Minibinder replacements against an L,D-TPase catalytic domain-containing protein

A surface that mixes hydrophobic side chains with charges of both signs poses two problems at once: a binder has to cover the nonpolar parts, and it has to offer partners to any charged groups it takes away from water. This was the kind of site presented by the L,D-TPase catalytic domain-containing protein from the PVC group. All structures and binding changes described here were computed, not measured, and reflect how a structure prediction model rated each variant's interface.

Target sequence: MELVTAQNQLKTNMVLKVGDRLKVLKAPFSIEVSKGSNELVVRLDGRFFKRYPVATGKDNKTPMGTFVVTDRIKEPTWWKDNKPIAYGHPDNILGTRWLAIKATGNTPDVKGYGIHGTWDNASIGTAASAGCVRMRNPDVEEVFTLIPIGTAVTITE

Starting minibinder, 86 residues: QDYSWLRGASRSALKYLIMNVAANSKETLDEIRRAMAEAAAEAAKGGSKKSKKKIKKLMKKIERLMKDLQKNMELLAEMFSQLQAQ

Modelled complex:
């Protein structure tokens, strides 16, 4: 059995050679965000795995559609108006982890969105952010540990 | 940590997760090594106030990274245990 990566399809897929056949091993997790309920659901092999309360964008600012995780950053620097705000600074709003997302398929290509932690736990469960998905720091740390680059994210009402 | 959520994972999902968490753990270990090397280099410069403050920040960073690594190693051990049981 040989591992072969399918570079032209999906970054997270693994391709295994078993004899003279190729098998595609898909990434096991997907993420669903509900703006209406302010929840993030992680699915494992298509089935419910775990649910987390989140904050989503005020005034419907969190875009709906399909996305993919493109980057994962511990203790992120927050770039506000092209100026860096270091992790640990009181003004850094990103909490302990950042998961960048990028639109896929027919979803309009919007930039600067992600899933991140927070020091403002009171906002969780509400539509209080500028557009990103906020999670409590322990919750985003768990998701960060499990979720590779290339994981599908679907954001709905 | 409660890892009961792993009991339903398929063998292929567990193998994928093990590879992913192992890669993350290697990155964390490399971060610890770099931070330790930086702290040692800073200590070799002498005991300026600025240098002592930087060393203190590096030691706190190392402490957080060690805790992250420990959590990852516990998760890896549980995933291997679940894989062996299947």
């Amino acid at each position: 059995m040989e591992l072969v990566t399918a570079q032209n399809q999906l970054k997270t897929n693994m391709v295994l050679k078993v004899g003279d056949r190729l098998k595609v091993l898909k990434a096991p997790f997907s993420i669903e965000v509900s703006k209406g309920s302010n929840e993030l659901v992680v699915r494992l092999d298509g089935r419910f795995f775990k649910r987390y309360p989140v904050a989503t964008g005020k005034d419907n600012k969190t875009p709906m559609g399909t996305f993919v995780v493109t980057d994962r950053i511990k203790e992120p620097t927050w770039w506000k108006d092209n100026k860096p705000i270091a992790y640990g600074h009181p003004d850094n709003i990103l909490g302990t982890r950042w998961l960048a997302i990028k639109a896929t398929g027919n979803t309009p290509d919007v930039k600067g969105y992600g899933i991140h932690g927070t020091w403002d736990n009171a906002s969780i469960g509400t539509a209080a952010s500028a557009g990103c998905v906020r999670m409590r720091n322990p919750d985003v740390e768990e998701v960060f540990t499990l979720i590779p680059i290339g994981t599908a994210v679907t954001i709905t009402e | 940590q409660d890892y009961s959520w792993l009991r339903g994972a398929s063998r292929s999902a567990l193998k994928y997760l093990i590879m992913n968490v192992a890669a993350n753990s290697k990155e964390t270990l490399d971060e610890i090594r770099r931070a330790m090397a930086e702290a040692a280099a800073e200590a070799a410069k002498g005991g300026s106030k600025k240098s002592k403050k930087k060393i203190k920040k590096l030691m706190k960073k190392i402490e957080r990274l060690m805790k992250d690594l420990q959590k990852n190693m516990e998760l890896l051990a549980e995933m291997f245990s679940q894989l062996q049981a299947q």

The starting binder met the target with a loop and two helices. In the loop, W5 lay against target F49 and L146, and the G8 backbone hydrogen-bonded to target R47. On the first helix, A13, Y16 and L17 covered a nonpolar patch that included target P28, F29 and L44, while N20, N24, T28 and E31 made polar contacts. On the second helix, R64 and D68 formed salt bridges with target E75 and R97, respectively. Each variant was made from, and compared with, the best design so far, called the reference. All replacements were in the binder.

When R to H at position 64 was introduced into the starting design, predicted binding declined sharply. Binder R64 had paired with target E75, and the variant could not be placed on the target with confidence. Histidine is shorter than arginine and mostly uncharged at neutral pH, so it probably could not sustain that salt bridge.

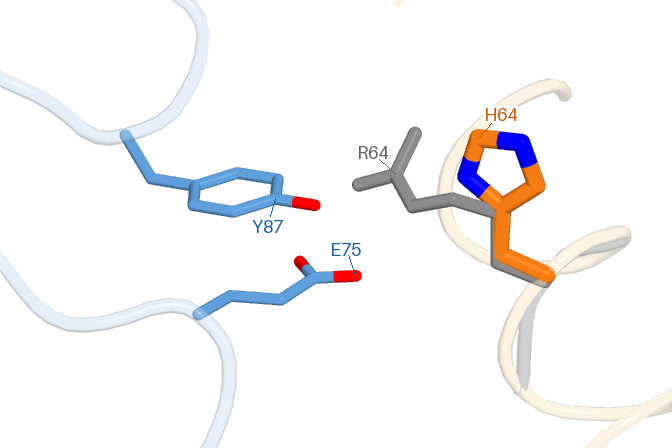
R to H at position 64, with the old side chain in gray, the new one in orange, and target E75 and Y87 in blue. These views use one predicted model apiece and draw its polar contacts as dashes; the discussion ignores those that don't recur across predictions.

Predicted affinity following Y to V at position 16 was maintained. On the first helix, the tyrosine had rested against target M14, A27, P28 and P148, whereas valine reached only P28. The ring's wider coverage therefore seemed dispensable in this design, but with no gain the reference kept its tyrosine.

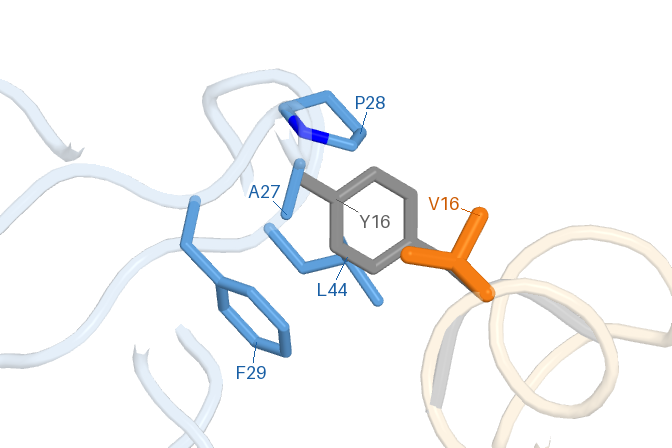
Y to V at position 16, with target A27, P28, F29 and L44.

As for G to E at position 8 together with L to Y at position 75, modelled binding suffered badly. Binder G8 had offered its backbone to target R47, and binder L75, on the second helix, had grazed target T145 and L146. No reliable pose emerged. The loop may have needed glycine's flexibility, or tyrosine may have crowded the interface, and the two effects could not be separated.

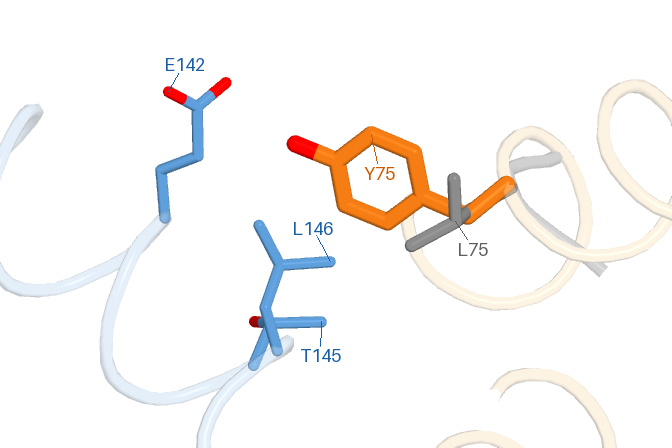
L to Y at position 75, with target E142, T145 and L146.

With the reference as the baseline, W to Y at position 5 plus D to A at position 30 raised predicted affinity. Tryptophan had lain on target F49 and L146. Tyrosine kept the contact with target F49, reached target K50 and E142, and hydrogen-bonded to the latter, as suits a ring with a polar tip at the edge of a hydrophobic patch. Position 30, on the first helix, had no lasting target contact before or after. The contacts pointed toward the tyrosine, but alanine could also have helped by favoring the helix. Both replacements entered the reference.

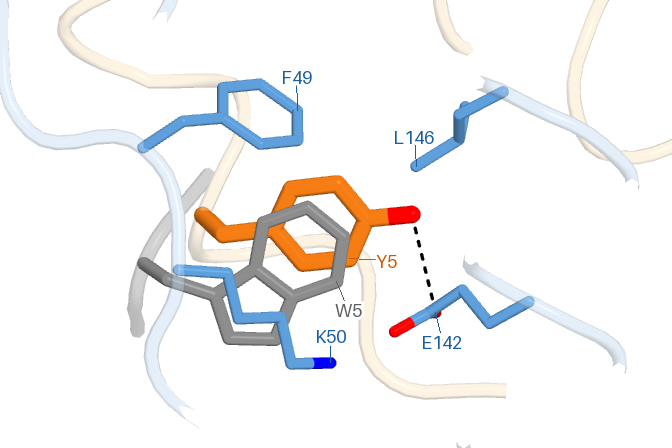
W to Y at position 5, with target F49, K50, E142 and L146.

The variant with V to E at position 21 and N to L at position 24 had lower predicted affinity than the reference. On the first helix, V21 had sat against target T145, and N24 had brushed target R72, F144 and T145. The binder now took a different pose, with the glutamate making no steady contact and the leucine lying on target F49. Exchanging polar and nonpolar character at these positions may have spoiled their match to the original site.

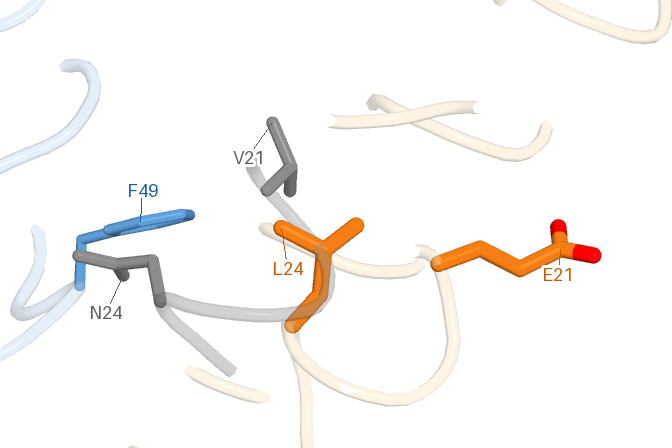
V to E at position 21 and N to L at position 24, with target F49.

When L to V at position 65 and F to L at position 80 were introduced, computed binding declined steeply. Both lay on the second helix, where L65 had only skimmed target K74 and F80 had no consistent partner, so the contacts did not explain why the pose became uncertain. Valine's weaker preference for helices was one possible cause.

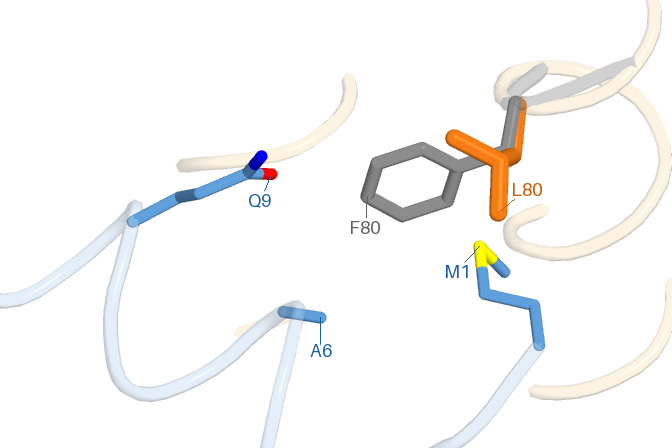
F to L at position 80, with target M1, A6 and Q9.

Expected affinity following A to I at position 13 and I to N at position 18 decreased greatly. Binder A13 had fitted against target L44, while binder I18 had no regular contact with the target. The variant had no dependable placement. A branched side chain may have fitted poorly at position 13, or asparagine at position 18 may have weakened the binder's own hydrophobic packing.

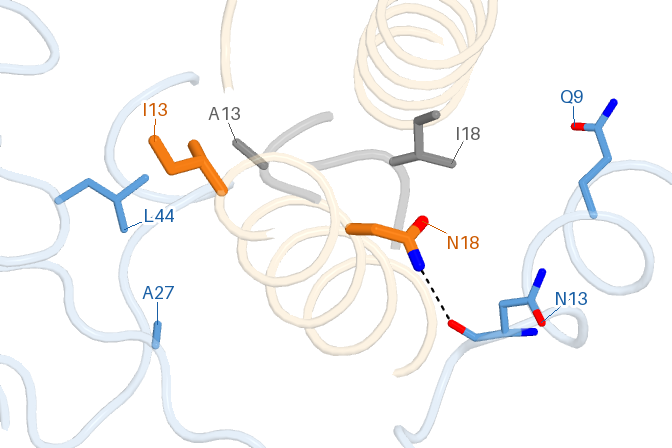
A to I at position 13 and I to N at position 18, with target Q9, N13, A27 and L44.

In the case of S to Y at position 25 with D to W at position 68, predicted binding suffered. Binder S25, on the first helix, had no steady partner, and binder D68 had bridged to target K74 and R97. In a shifted pose, the tyrosine met target T12 and V15, and the tryptophan lay against target K74, E141 and T145. The added packing apparently did not make up for the lost charge pairing.

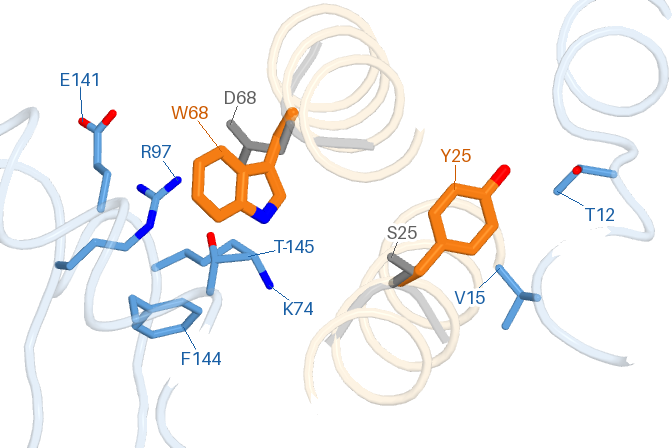
S to Y at position 25 and D to W at position 68, with target T12, V15, K74, R97, E141 and T145.

Against the same baseline, S to N at position 25 with D to S at position 68 lowered predicted affinity by a large margin, and no trustworthy pose was found. Serine is short and neutral, so it could not replace the salt bridges to target K74 and R97. Both variants that removed this acid lost ground, which suggested that the charge mattered, although both also altered position 25.

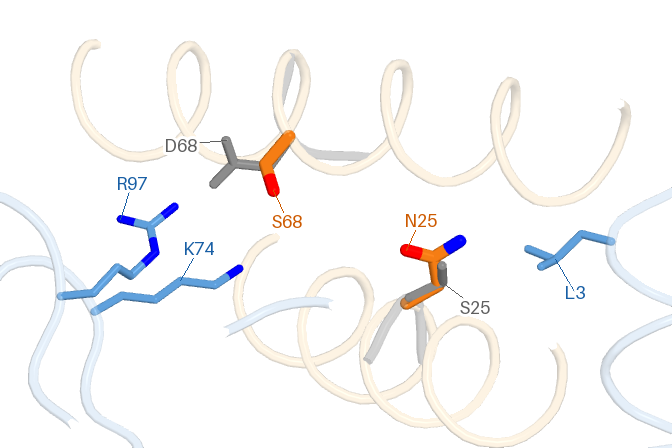
S to N at position 25 and D to S at position 68, with target L3, K74 and R97.

The variant with A to E at position 13 had much higher predicted affinity than the reference. Glutamate kept alanine's contact with target L44 and added a salt bridge to target R47. Its methylene groups can lie along a hydrophobic neighbor while its carboxylate reaches a charge beyond. That gain seemed to outweigh both the nearby negative charge of target D45 and the loss of packing between binder L6 and target F49 as the pose shifted. This variant became the reference.

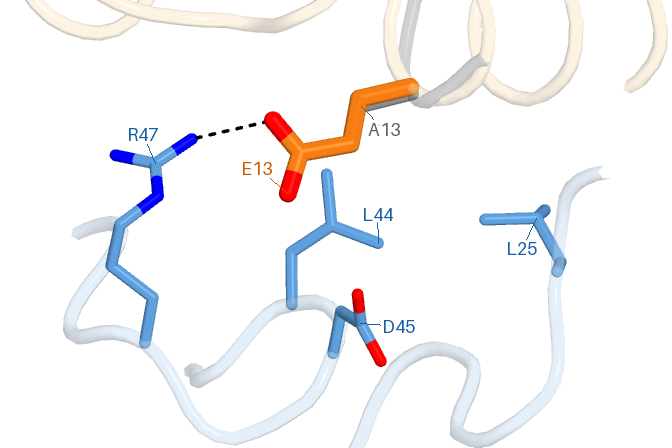
A to E at position 13, with target L25, L44, D45 and R47.

When E to Q at position 13 and F to N at position 80 were introduced into the new reference, modelled binding declined. Glutamine still lay on target L44 but lacked the salt bridge to target R47. Binder F80 had by now settled against target N13, whereas asparagine only grazed target M14. Since glutamine has nearly the shape of glutamate, the result fitted a role for the charge, though position 80 may have shared in the loss.

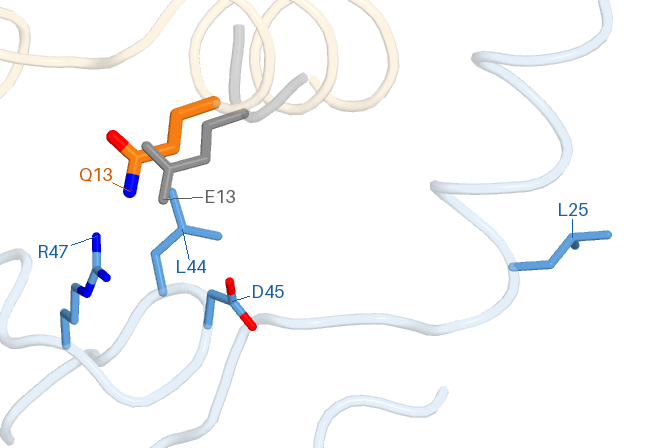
E to Q at position 13, with target L25, L44, D45 and R47.

Computed affinity following E to Y at position 13 and K to Y at position 15 decreased sharply. These first-helix residues had formed salt bridges, binder E13 with target R47 and binder K15 with target D20. Bulky, neutral rings could reproduce neither, which may explain why the variant had no well-defined position on the target.

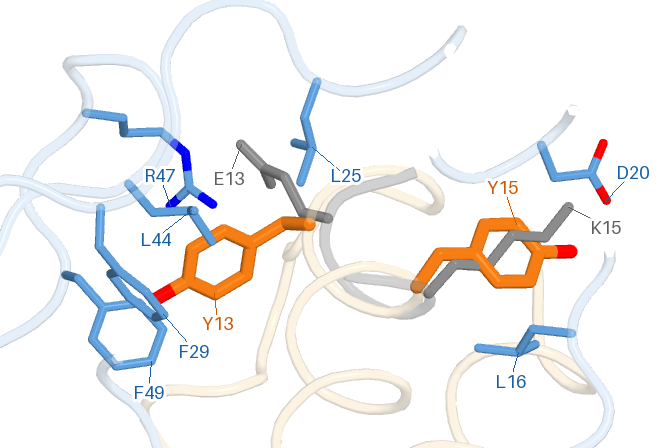
E to Y at position 13 and K to Y at position 15, with target residues including D20, L44 and R47.

As for K to R at position 26, predicted binding was essentially unaffected. The lysine, on the first helix, had leaned on target M14, while arginine only brushed target L10 and M14. Elsewhere, binder R64 gained packing against target E75, and binder D68 regained its bridge to target K74. These small rearrangements brought no clear benefit, and the replacement was not kept.

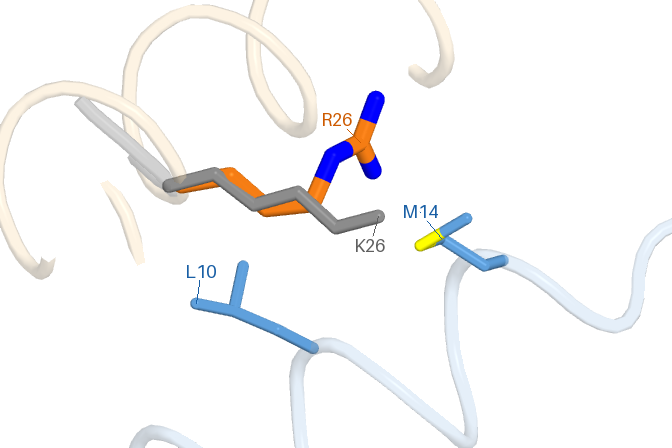
K to R at position 26, with target L10 and M14.

Relative to the reference, S to E at position 12 kept expected affinity at baseline. Both side chains made only glancing contact with target L25 from the first helix, so the new charge found no partner. Binder M19, L29 and D68 picked up contacts with target L22, L3 and K74, respectively, but more contacts did not mean a better prediction. The reference stayed unchanged.

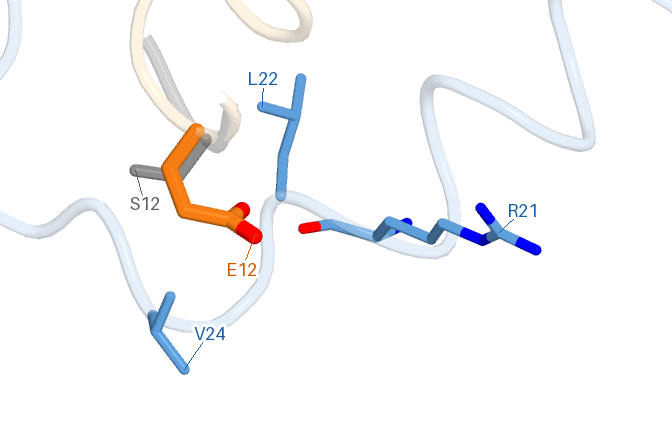
S to E at position 12, with target R21, L22 and V24.

The variant with R to Q at position 7 and D to E at position 68 had predicted affinity similar to that of the reference. Position 7, in the loop, grazed target R47 either way. Binder D68 had paired with target R97, and the longer glutamate reached target K74 as well, while binder Y16, N24 and E31 gained some packing. Either acid thus seemed acceptable at position 68. Neither replacement was carried forward.

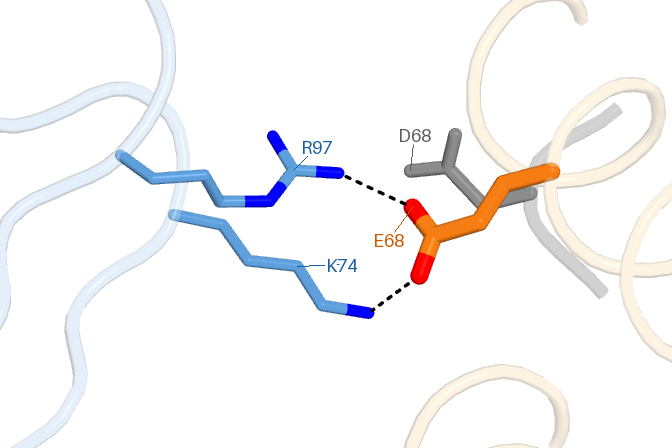
D to E at position 68, with target K74 and R97.

When Y to R at position 5 and S to W at position 25 were introduced, predicted binding declined severely. Binder Y5 had covered target F49, E142 and L146, and binder S25 had come to rest on target L10. No convincing pose remained. Losing the loop's aromatic ring was a plausible cause, but so was the bulk of tryptophan in a space that had held serine.

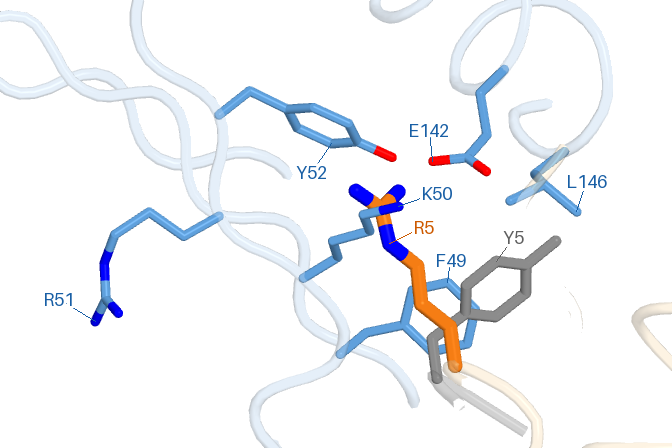
Y to R at position 5, with target F49, K50, R51, Y52, E142 and L146.

Modelled affinity following R to L at position 7 was maintained. Arginine had only skimmed target R47, and leucine made no lasting contact, although binder D68 again picked up target K74. Simply removing the positive charge from this loop position appeared to do little, and the reference was retained.

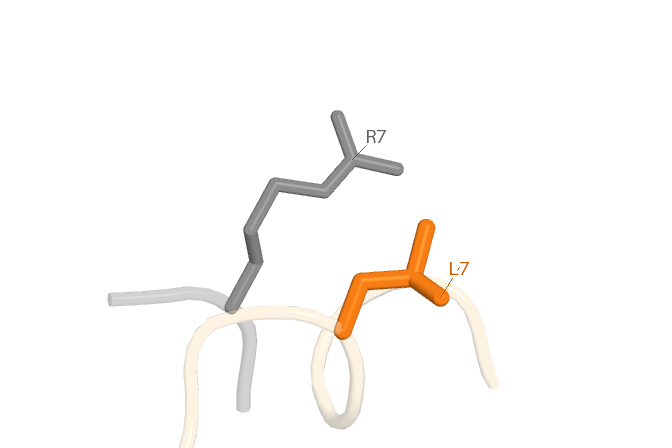
R to L at position 7, with no target residue near enough to be drawn.

With the reference as the baseline, R to D at position 7 plus L to I at position 17 raised predicted affinity. Aspartate lost arginine's slight contact with target R47, and isoleucine occupied the same patch as leucine, on target F29, L44 and F49. The pose shifted, with binder Y16 gaining a hydrogen bond to the backbone of target F29 and binder D68 bridging to target K74. That bridge had also appeared in variants that gained nothing, so it was unlikely to be the whole explanation. Isoleucine may have fitted the patch better, or aspartate may have been attracted to target R47 from a distance. Neither was tested alone, and both were kept.

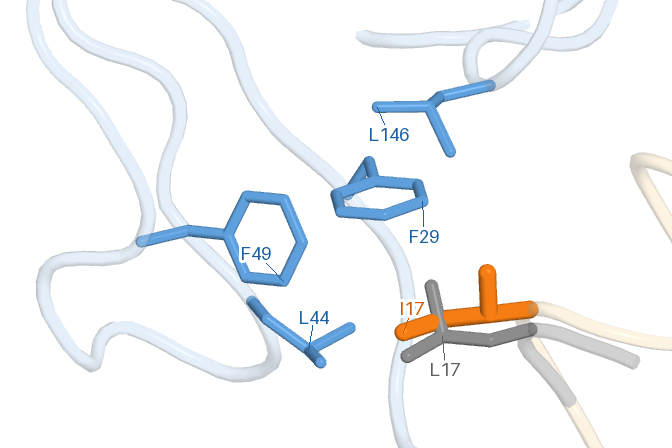
L to I at position 17, with target F29, L44, F49 and L146.

This variant was the best overall, and was predicted to bind far better than the starting design. It carried W to Y at position 5, R to D at position 7, A to E at position 13, L to I at position 17 and D to A at position 30, and its interface was modelled with confidence.

Final sequence: QDYSYLDGASRSELKYIIMNVAANSKETLAEIRRAMAEAAAEAAKGGSKKSKKKIKKLMKKIERLMKDLQKNMELLAEMFSQLQAQ

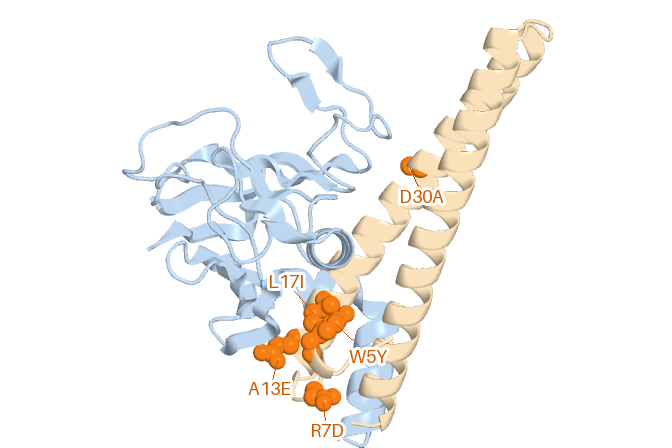
The whole final complex, with the target in pale blue, the binder in pale orange, and side chains that differ from the start as orange spheres.

The predictions favored a binder that combined hydrophobic packing with matched charges. The packing came from an aromatic ring at position 5, tyrosine in the best design, against target F49, K50 and E142, and from an aliphatic side chain at position 17 on target F29, L44 and F49. Binder V21 covered target T145, and position 16 accepted valine as well as tyrosine in the starting design. The clearest single gain was glutamate at position 13, which spanned target L44 and R47. On the second helix, the predictions favored arginine at position 64 for target E75 and an acid at position 68 for target K74 and R97. Binder N20, E27 and T28 completed the interface through polar contacts with the target's L146 backbone, R72 and K74, respectively, but were never varied.

The changes to avoid were chiefly those that removed the charges at positions 13, 64 and 68, even where a large ring offered extra packing. Paired replacements also cautioned, less firmly, against losing the ring at position 5 or the glycine at position 8, putting a charge at position 21, and treating hydrophobic binder residues such as I18 and L65 as free to change because they had little contact with the target.